Designing a minibinder against a Fido domain-containing protein from Enterobacterales

Target sequence: MIFFLTVEQVIAIHDSQLETYGGLAGFRDIGLVEGMVARVENLHTYQNENDLYVLAASLLLSIARGHGFNDANKRTSVASAMVFLDMNGSSITPSEDFADFVVMAAQGFYDVHTVAETLKKLAD

Starting binder sequence: MNYRKLIGQTSDREEYERQLDGLIAQVRRRRGKAATPEPIRLVRLIAKVIFRFGGVLKKLADAS

Structure prediction before any mutation:
Amino acid sequence: MIFFLTVEQVIAIHDSQLETYGGLAGFRDIGLVEGMVARVENLHTYQNENDLYVLAASLLLSIARGHGFNDANKRTSVASAMVFLDMNGSSITPSEDFADFVVMAAQGFYDVHTVAETLKKLAD
Amino acid sequence: MNYRKLIGQTSDREEYERQLDGLIAQVRRRRGKAATPEPIRLVRLIAKVIFRFGGVLKKLADAS
């Protein structure tokens, strides 16, 4: 059984990212945040996606590119994906190279499958 | 919540555990007074990610 983050949990993660390294509070559009969260679980429920790293990559990209928050979208995308993996019994090895990878991913340089393969290669 | 206190070096594991205990105590106080406090499990996961991925998260913040 795969455990998914709720909107409230993603918001809590976003708040934690503002508390740690600052940034502007608030939503650009809370409806976008709701859609980002729902889309990931819909991949599993309705499209039979069972690869934990594809789901984590989808979550990361949805939040990083969705601009649902005024600030900290990249940090929230990474933190949410890492919480999601941990909830489901997995984790990755942190590195500063991963931060550079996420910046590029947020700009549209990588598709979901490239992000998923990178997460899988870094998996503990 | 006060996650800022978790910002530290890997050698500060004892400090991390002290700060985590403080966050959990805060959640327990809120649950005793409110219907919807954040679950302790989520706070533990957030704290773990901040501790393990602090360098990544800081670099993303600095790049913004």

Every structure here is computed, and each verdict on binding is a prediction drawn from the modeled interface, not a measurement.

1. How does Arg41→Leu affect the binder's predicted recognition of the target? Recognition looks essentially the same. Arg41, in the binder's third helix, only grazes the target's Met87, and leucine finds no lasting partner. This position seems to contribute little with either side chain, so the starting design stays.

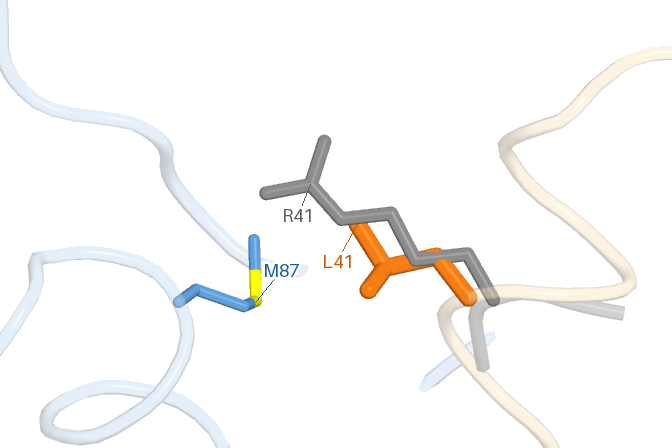
Arg41→Leu near the target's Met87, with the old side chain in gray, the new one in orange and target residues in blue. Each close-up shows one of several predicted models, with close polar atoms joined by dashes; only those that persist from model to model count as bonds in the text.

2. Relative to the best design so far, would Arg13→Pro be expected to raise or lower binding? Raise it, most likely, and the mutation is kept. Neither residue makes lasting contact with the target from this spot in the second helix, so contacts don't explain the gain. Proline often suits the start of a helix and may steady the binder's fold.

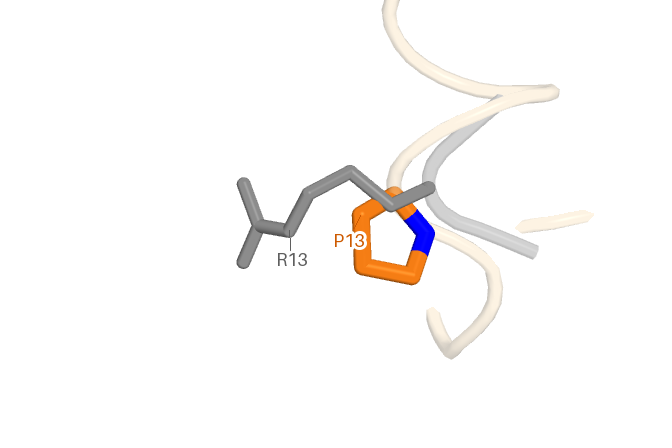
Arg13→Pro, with no target residue close enough to be drawn.

3. What do Asn2→Lys and Leu45→Phe together do to predicted affinity? It decreases, and both are dropped. In the binder's opening loop, either residue at position 2 just brushes the target's Glu19. In the third helix, Phe45 keeps leucine's contacts with the target's Val83 and Asp86 and adds Met87, but the binder's Lys48 loses its salt bridge to Asp86. The bulkier ring may disturb that pairing, though neither mutation is tested alone.

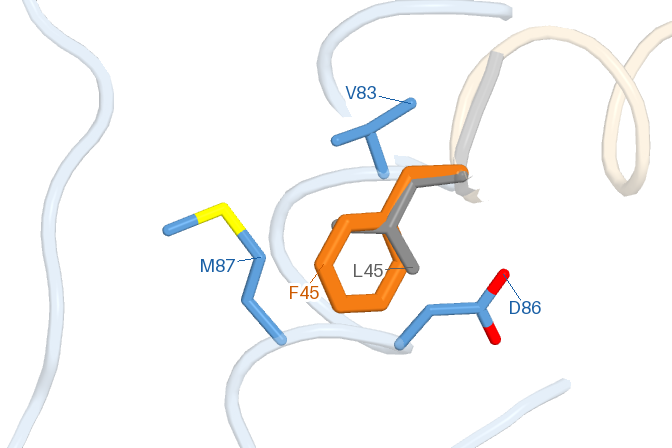
Leu45→Phe beside the target's Val83, Asp86 and Met87.

4. Is Ile50→Asn with Lys59→Asn a predicted gain in affinity? No, modeled affinity falls sharply, and the pair is discarded. In the third helix, position 50 trades nonpolar contact with the target's Thr20 for a hydrogen bond to Gln17. Position 59 loses its salt bridge to the target's Asp100 and most of its contact with Ala99. The binder's Ile7 also slips off the target's Thr20 and Tyr21. One new hydrogen bond apparently cannot cover these losses, but the blame can't be divided.

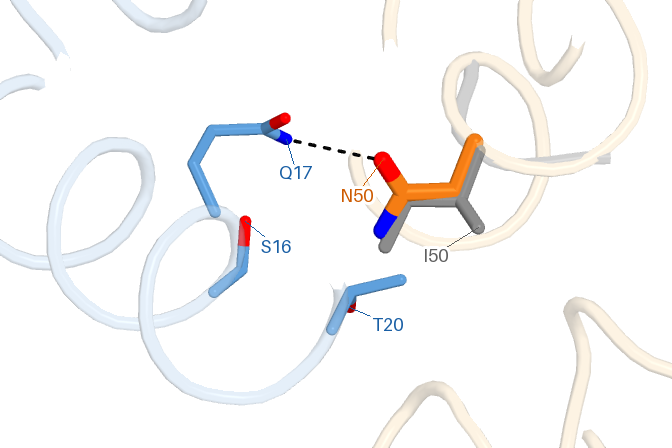
Ile50→Asn near the target's Ser16, Gln17 and Thr20.

5. What does Arg4→Phe mean for how well the binder recognizes the target? Predicted recognition improves greatly, and the mutation is carried forward. Arg4, in the first helix, only skims the target's Glu19 and Thr20, whereas phenylalanine lies against Ser16 and Glu19. The binder's Asn2 takes over from its Tyr3 in hydrogen bonding to the Glu19 backbone. Even polar residues expose carbon surface, and a flat ring probably covers it better than flexible arginine does.

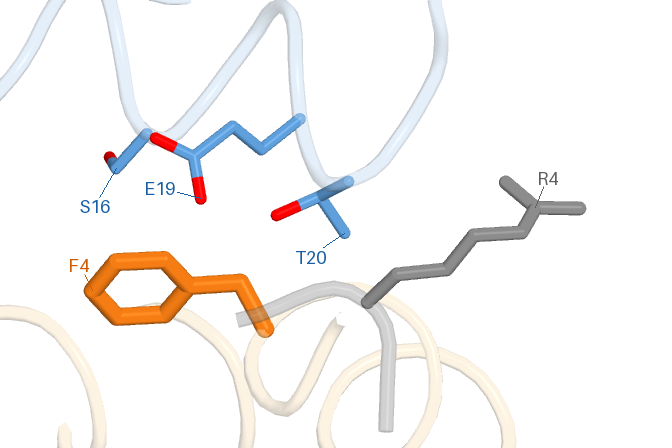
Arg4→Phe beside the target's Ser16, Glu19 and Thr20.

6. Would Leu57→Lys be expected to strengthen or weaken binding? Weaken it, most likely by a lot, so leucine stays. From the third helix, Leu57 nestles among the target's Gln17, Tyr21, Arg75 and Val78, and lysine holds on to only Tyr21. A positive charge probably fits badly in an enclosed site next to an arginine, and new hydrogen bonds elsewhere don't rescue it.

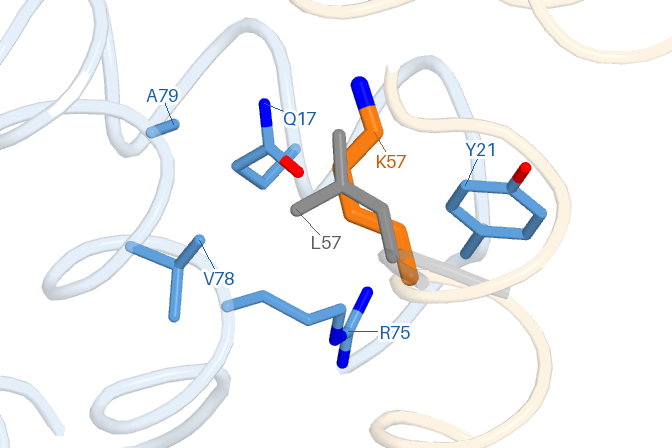
Leu57→Lys among the target's Gln17, Tyr21, Arg75, Val78 and Ala79.

7. What is the effect of Leu60→Gly on modeled affinity? Affinity decreases, and the mutation is rejected. Near the end of the third helix, Leu60 fills a pocket formed by the target's Lys74, Arg75, Val78, Ala99 and Val102. Glycine retains only a faint contact with Arg75. Having no side chain, it presumably leaves the pocket empty and may also loosen the helix.

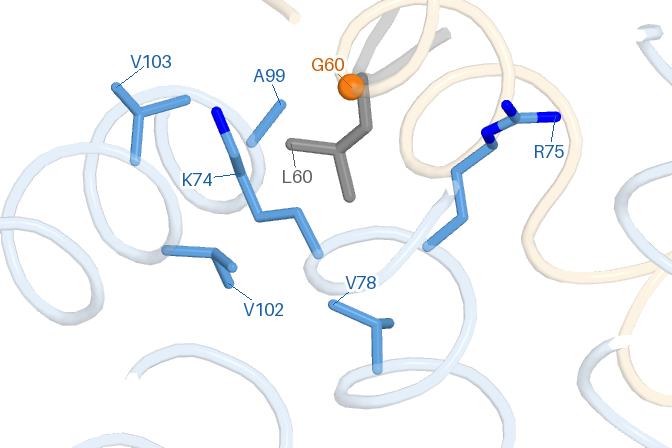
Leu60→Gly near the target's Lys74, Arg75, Val78, Ala99 and Val102.

8. Is Lys59→Phe a gain-of-affinity mutation? No, predicted affinity is about the same, and lysine remains. Phenylalanine still rests on the target's Ala99 but cannot form the salt bridge to Asp100. That bridge may be worth little, as is common where water competes for the charges, or the ring may make up for it.

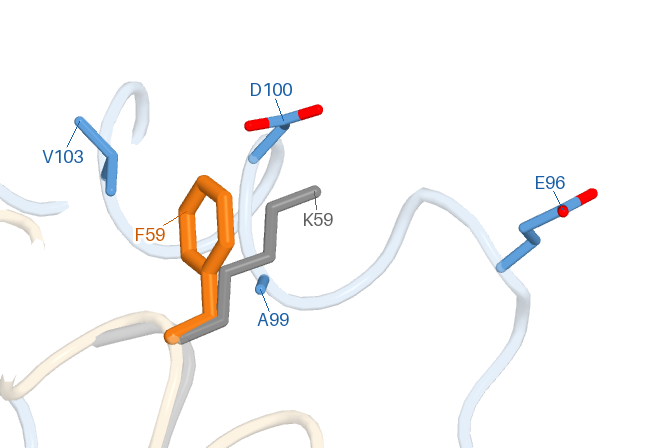
Lys59→Phe near the target's Glu96, Ala99, Asp100 and Val103.

9. How does recognition fare with Phe4→Asn and Lys59→His together? It is predicted to suffer badly, and neither is kept. His59 stays against the target's Ala99 and replaces the Asp100 salt bridge with a hydrogen bond. Asn4 gives up the ring's hold on the target's Ser16 and Glu19, and the binder's Asn2 loses Glu19 too. Earlier rounds make position 4 the likelier cause, though this pair cannot prove it.

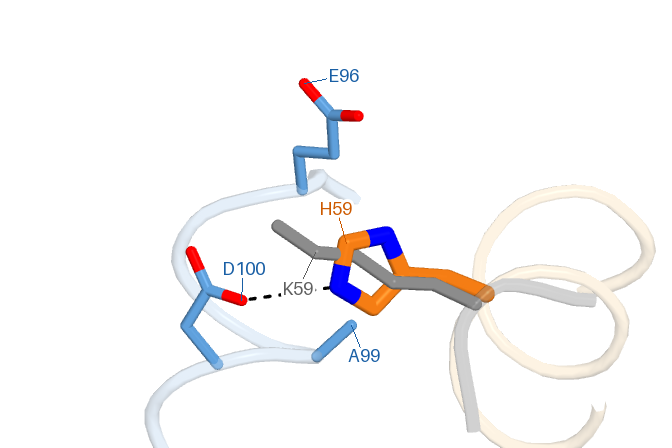
Lys59→His near the target's Glu96, Ala99 and Asp100.

10. Should Phe4→Ser raise or lower predicted binding? Lower it, most likely steeply, so phenylalanine stays. Serine hardly reaches the target's Glu19, and the binder's Asn2 again loses its hydrogen bond there. The binder's Tyr3 and Ile7 recover some of their original contacts, without making up the loss. This single mutation supports the idea that the ring itself matters.

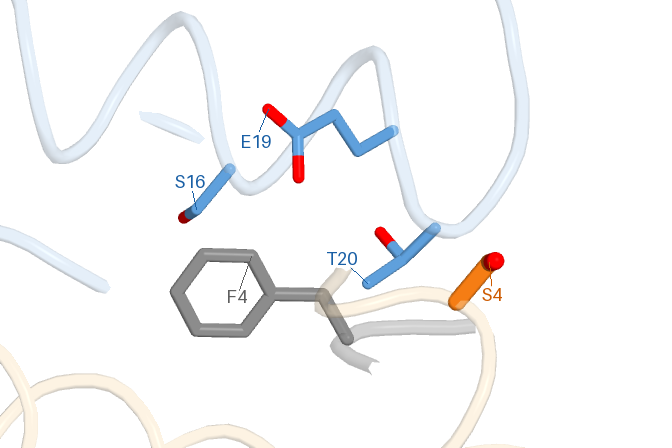
Phe4→Ser near the target's Ser16, Glu19 and Thr20.

11. What does Leu60→Arg do to computed affinity? Affinity drops heavily, and leucine is retained. Arginine abandons leucine's pocket and forms a salt bridge with the target's Asp100 instead. The pocket's nonpolar lining, flanked by the target's Lys74 and Arg75, probably repels a positive charge. As with glycine, leaving it unfilled appears costly.

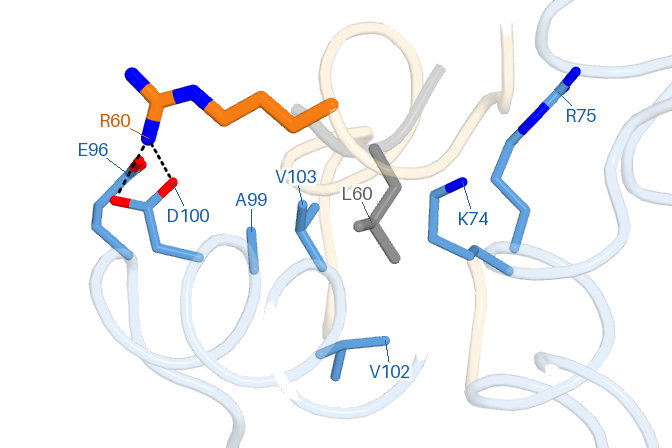
Leu60→Arg near the target's Lys74, Arg75, Ala99, Asp100 and Val102.

12. Does combining Leu42→Tyr with Leu57→Ile bring a predicted gain in affinity? No, it reduces modeled affinity, and both are set aside. Tyr42, in the third helix, meets the target's Gln9 just as leucine does. Ile57 keeps the target's Tyr21 and Arg75 but loses Gln17 and Val78, and the backbone of the binder's Gly54 loses a hydrogen bond to Tyr21. Isoleucine branches closer to the backbone and may fit less well, although Tyr42 could share the blame.

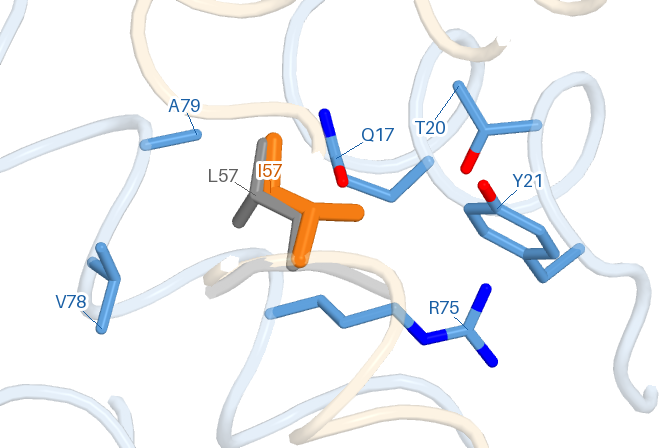
Leu57→Ile near the target's Gln17, Tyr21, Arg75 and Val78.

13. How does Phe53→Trp change recognition of the target? Predicted recognition looks much the same, so phenylalanine remains. Midway along the third helix, Phe53 sits against the target's Met82, Ile92 and Pro94. Tryptophan adds Thr93 and Phe98, but the binder's Arg52 loses its salt bridge to the target's Asp124. There seems to be room for a larger ring, with gains and losses perhaps canceling.

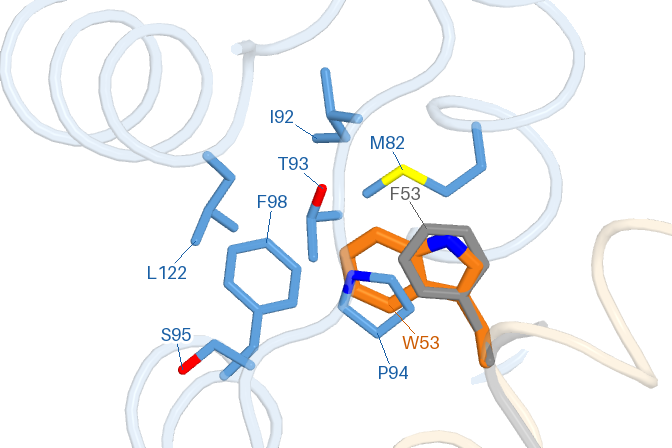
Phe53→Trp beside the target's Met82, Ile92, Thr93, Pro94 and Phe98.

14. Would Gly8→Ala together with Pro39→Phe be expected to raise or lower binding? Raise it, most likely, and both join the best design so far. In the first helix, Ala8 settles against the target's Tyr21, which glycine only skims. In the third, Phe39 lightly brushes the target's Ala12, where proline has no lasting contact. Alanine adds nonpolar surface and favors a helix more than glycine does, but either mutation could account for the gain.

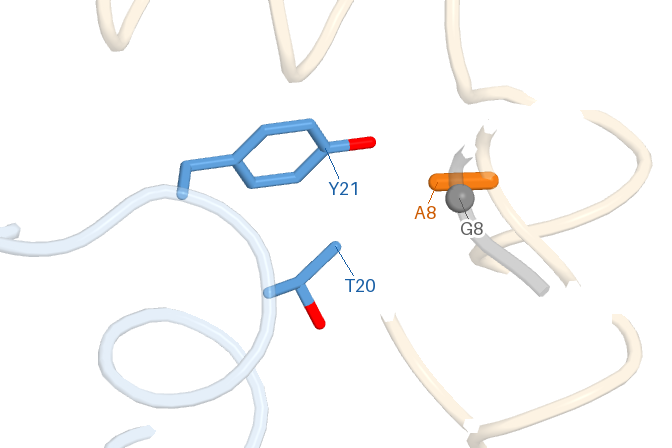
Gly8→Ala beside the target's Thr20 and Tyr21.

15. What effect do Phe4→Tyr and Arg41→Leu have on predicted affinity? None that is discernible, and neither is adopted. Tyrosine covers the target's Ser16 and Glu19 as phenylalanine does, while position 41 stays out of contact. Since Arg41→Leu is also neutral alone in round 1, either ring seems to serve at position 4.

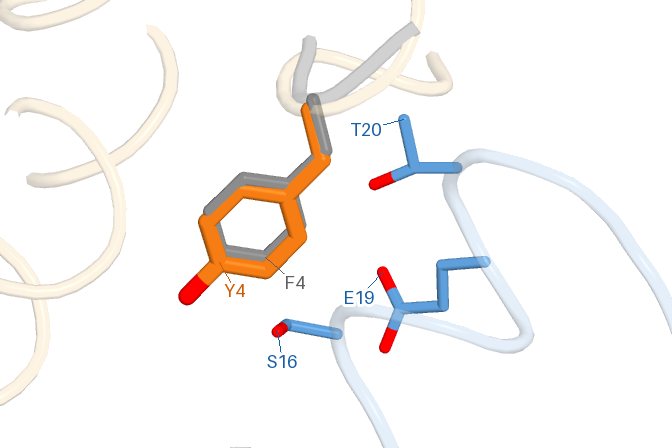
Phe4→Tyr beside the target's Ser16, Glu19 and Thr20.

16. Is Lys58→Asp a predicted gain in affinity? No, modeled affinity is essentially unchanged, and lysine stays. Both residues lean on the target's Tyr21 from the third helix. Reversing the charge makes so little difference that this contact probably doesn't depend on it.

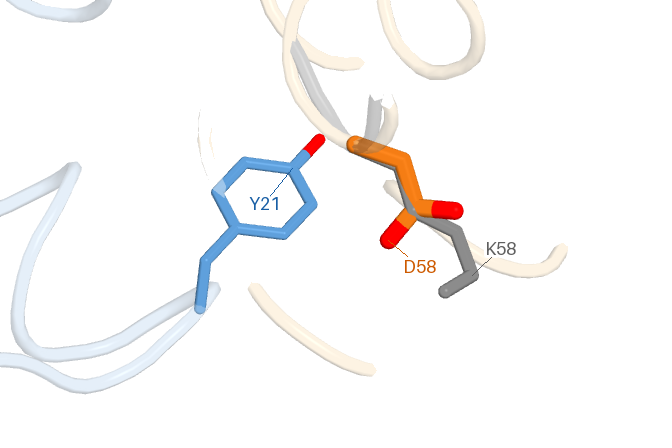
Lys58→Asp beside the target's Tyr21.

17. How well does the binder recognize the target after Ile50→Thr? About as well as before, by prediction, so isoleucine is left in place. In the best design so far, Ile50 only skirts the target's Ser16, Gln17, Thr20 and Tyr21, and threonine lightly meets Gln17 and Thr20. With little packing to lose, a similarly branched polar residue seems acceptable, which leaves the cause of round 4's drop unsettled.

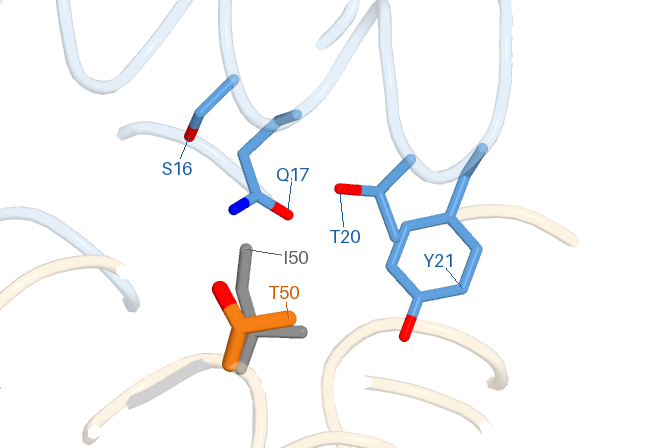
Ile50→Thr near the target's Ser16, Gln17, Thr20 and Tyr21.

18. Would Gly54→Lys be expected to raise or lower binding? Neither; it would likely leave binding unchanged, and glycine stays. This third-helix position hydrogen bonds to the target's Tyr21 through its backbone, which lysine can do too. The binder's Ala8 loses contact with Tyr21 at no evident net cost, a reason for caution in crediting that contact for round 14.

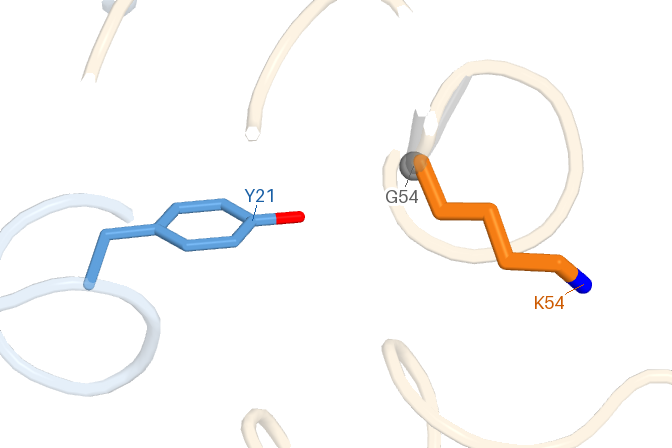
Gly54→Lys beside the target's Tyr21.

The best design overall comes from round 14 and carries Arg4→Phe, Gly8→Ala, Arg13→Pro and Pro39→Phe. It is predicted to bind far better than the starting design, and its interface is modeled with confidence.

Final binder sequence: MNYFKLIAQTSDPEEYERQLDGLIAQVRRRRGKAATPEFIRLVRLIAKVIFRFGGVLKKLADAS

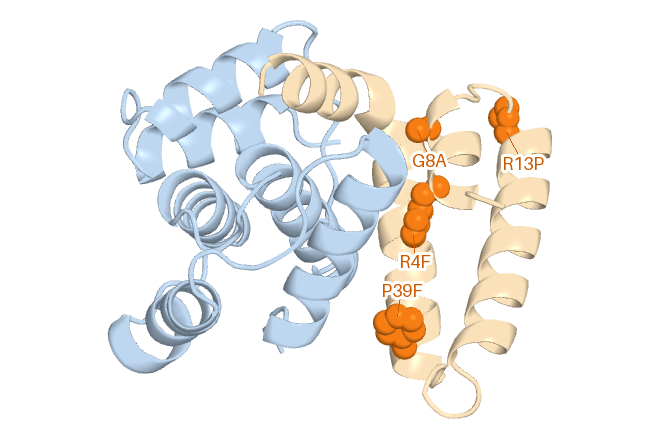
The final complex, with the target in pale blue, the binder in pale orange and side chains that differ from the start as orange spheres.

So what does this target want from a binder? The predictions favor a helix with a nonpolar face, anchored by leucines at binder positions 57 and 60 around the target's Arg75 and Val78. They also favor an aromatic ring, phenylalanine or tyrosine, at binder position 4 against the target's Ser16 and Glu19. The binder's Leu45, Val49 and Phe53 extend the nonpolar face across the target's Val83, Met82 and Pro94, while its Lys48 and Arg52 pair with the target's Asp86 and Asp124. Of these five, only position 53 is varied alone, and it accepts tryptophan. The binder's Pro13 helps from outside the interface, and its Ala8 and Phe39 help as a pair.

Binder positions 41, 50, 54, 58 and 59 each tolerate a single mutation without a predicted benefit. The models argue against a positive charge at 57 or 60, glycine at 60, and a small polar residue at 4. Here, they favor keeping nonpolar sites filled over trading that fit for a new hydrogen bond or salt bridge.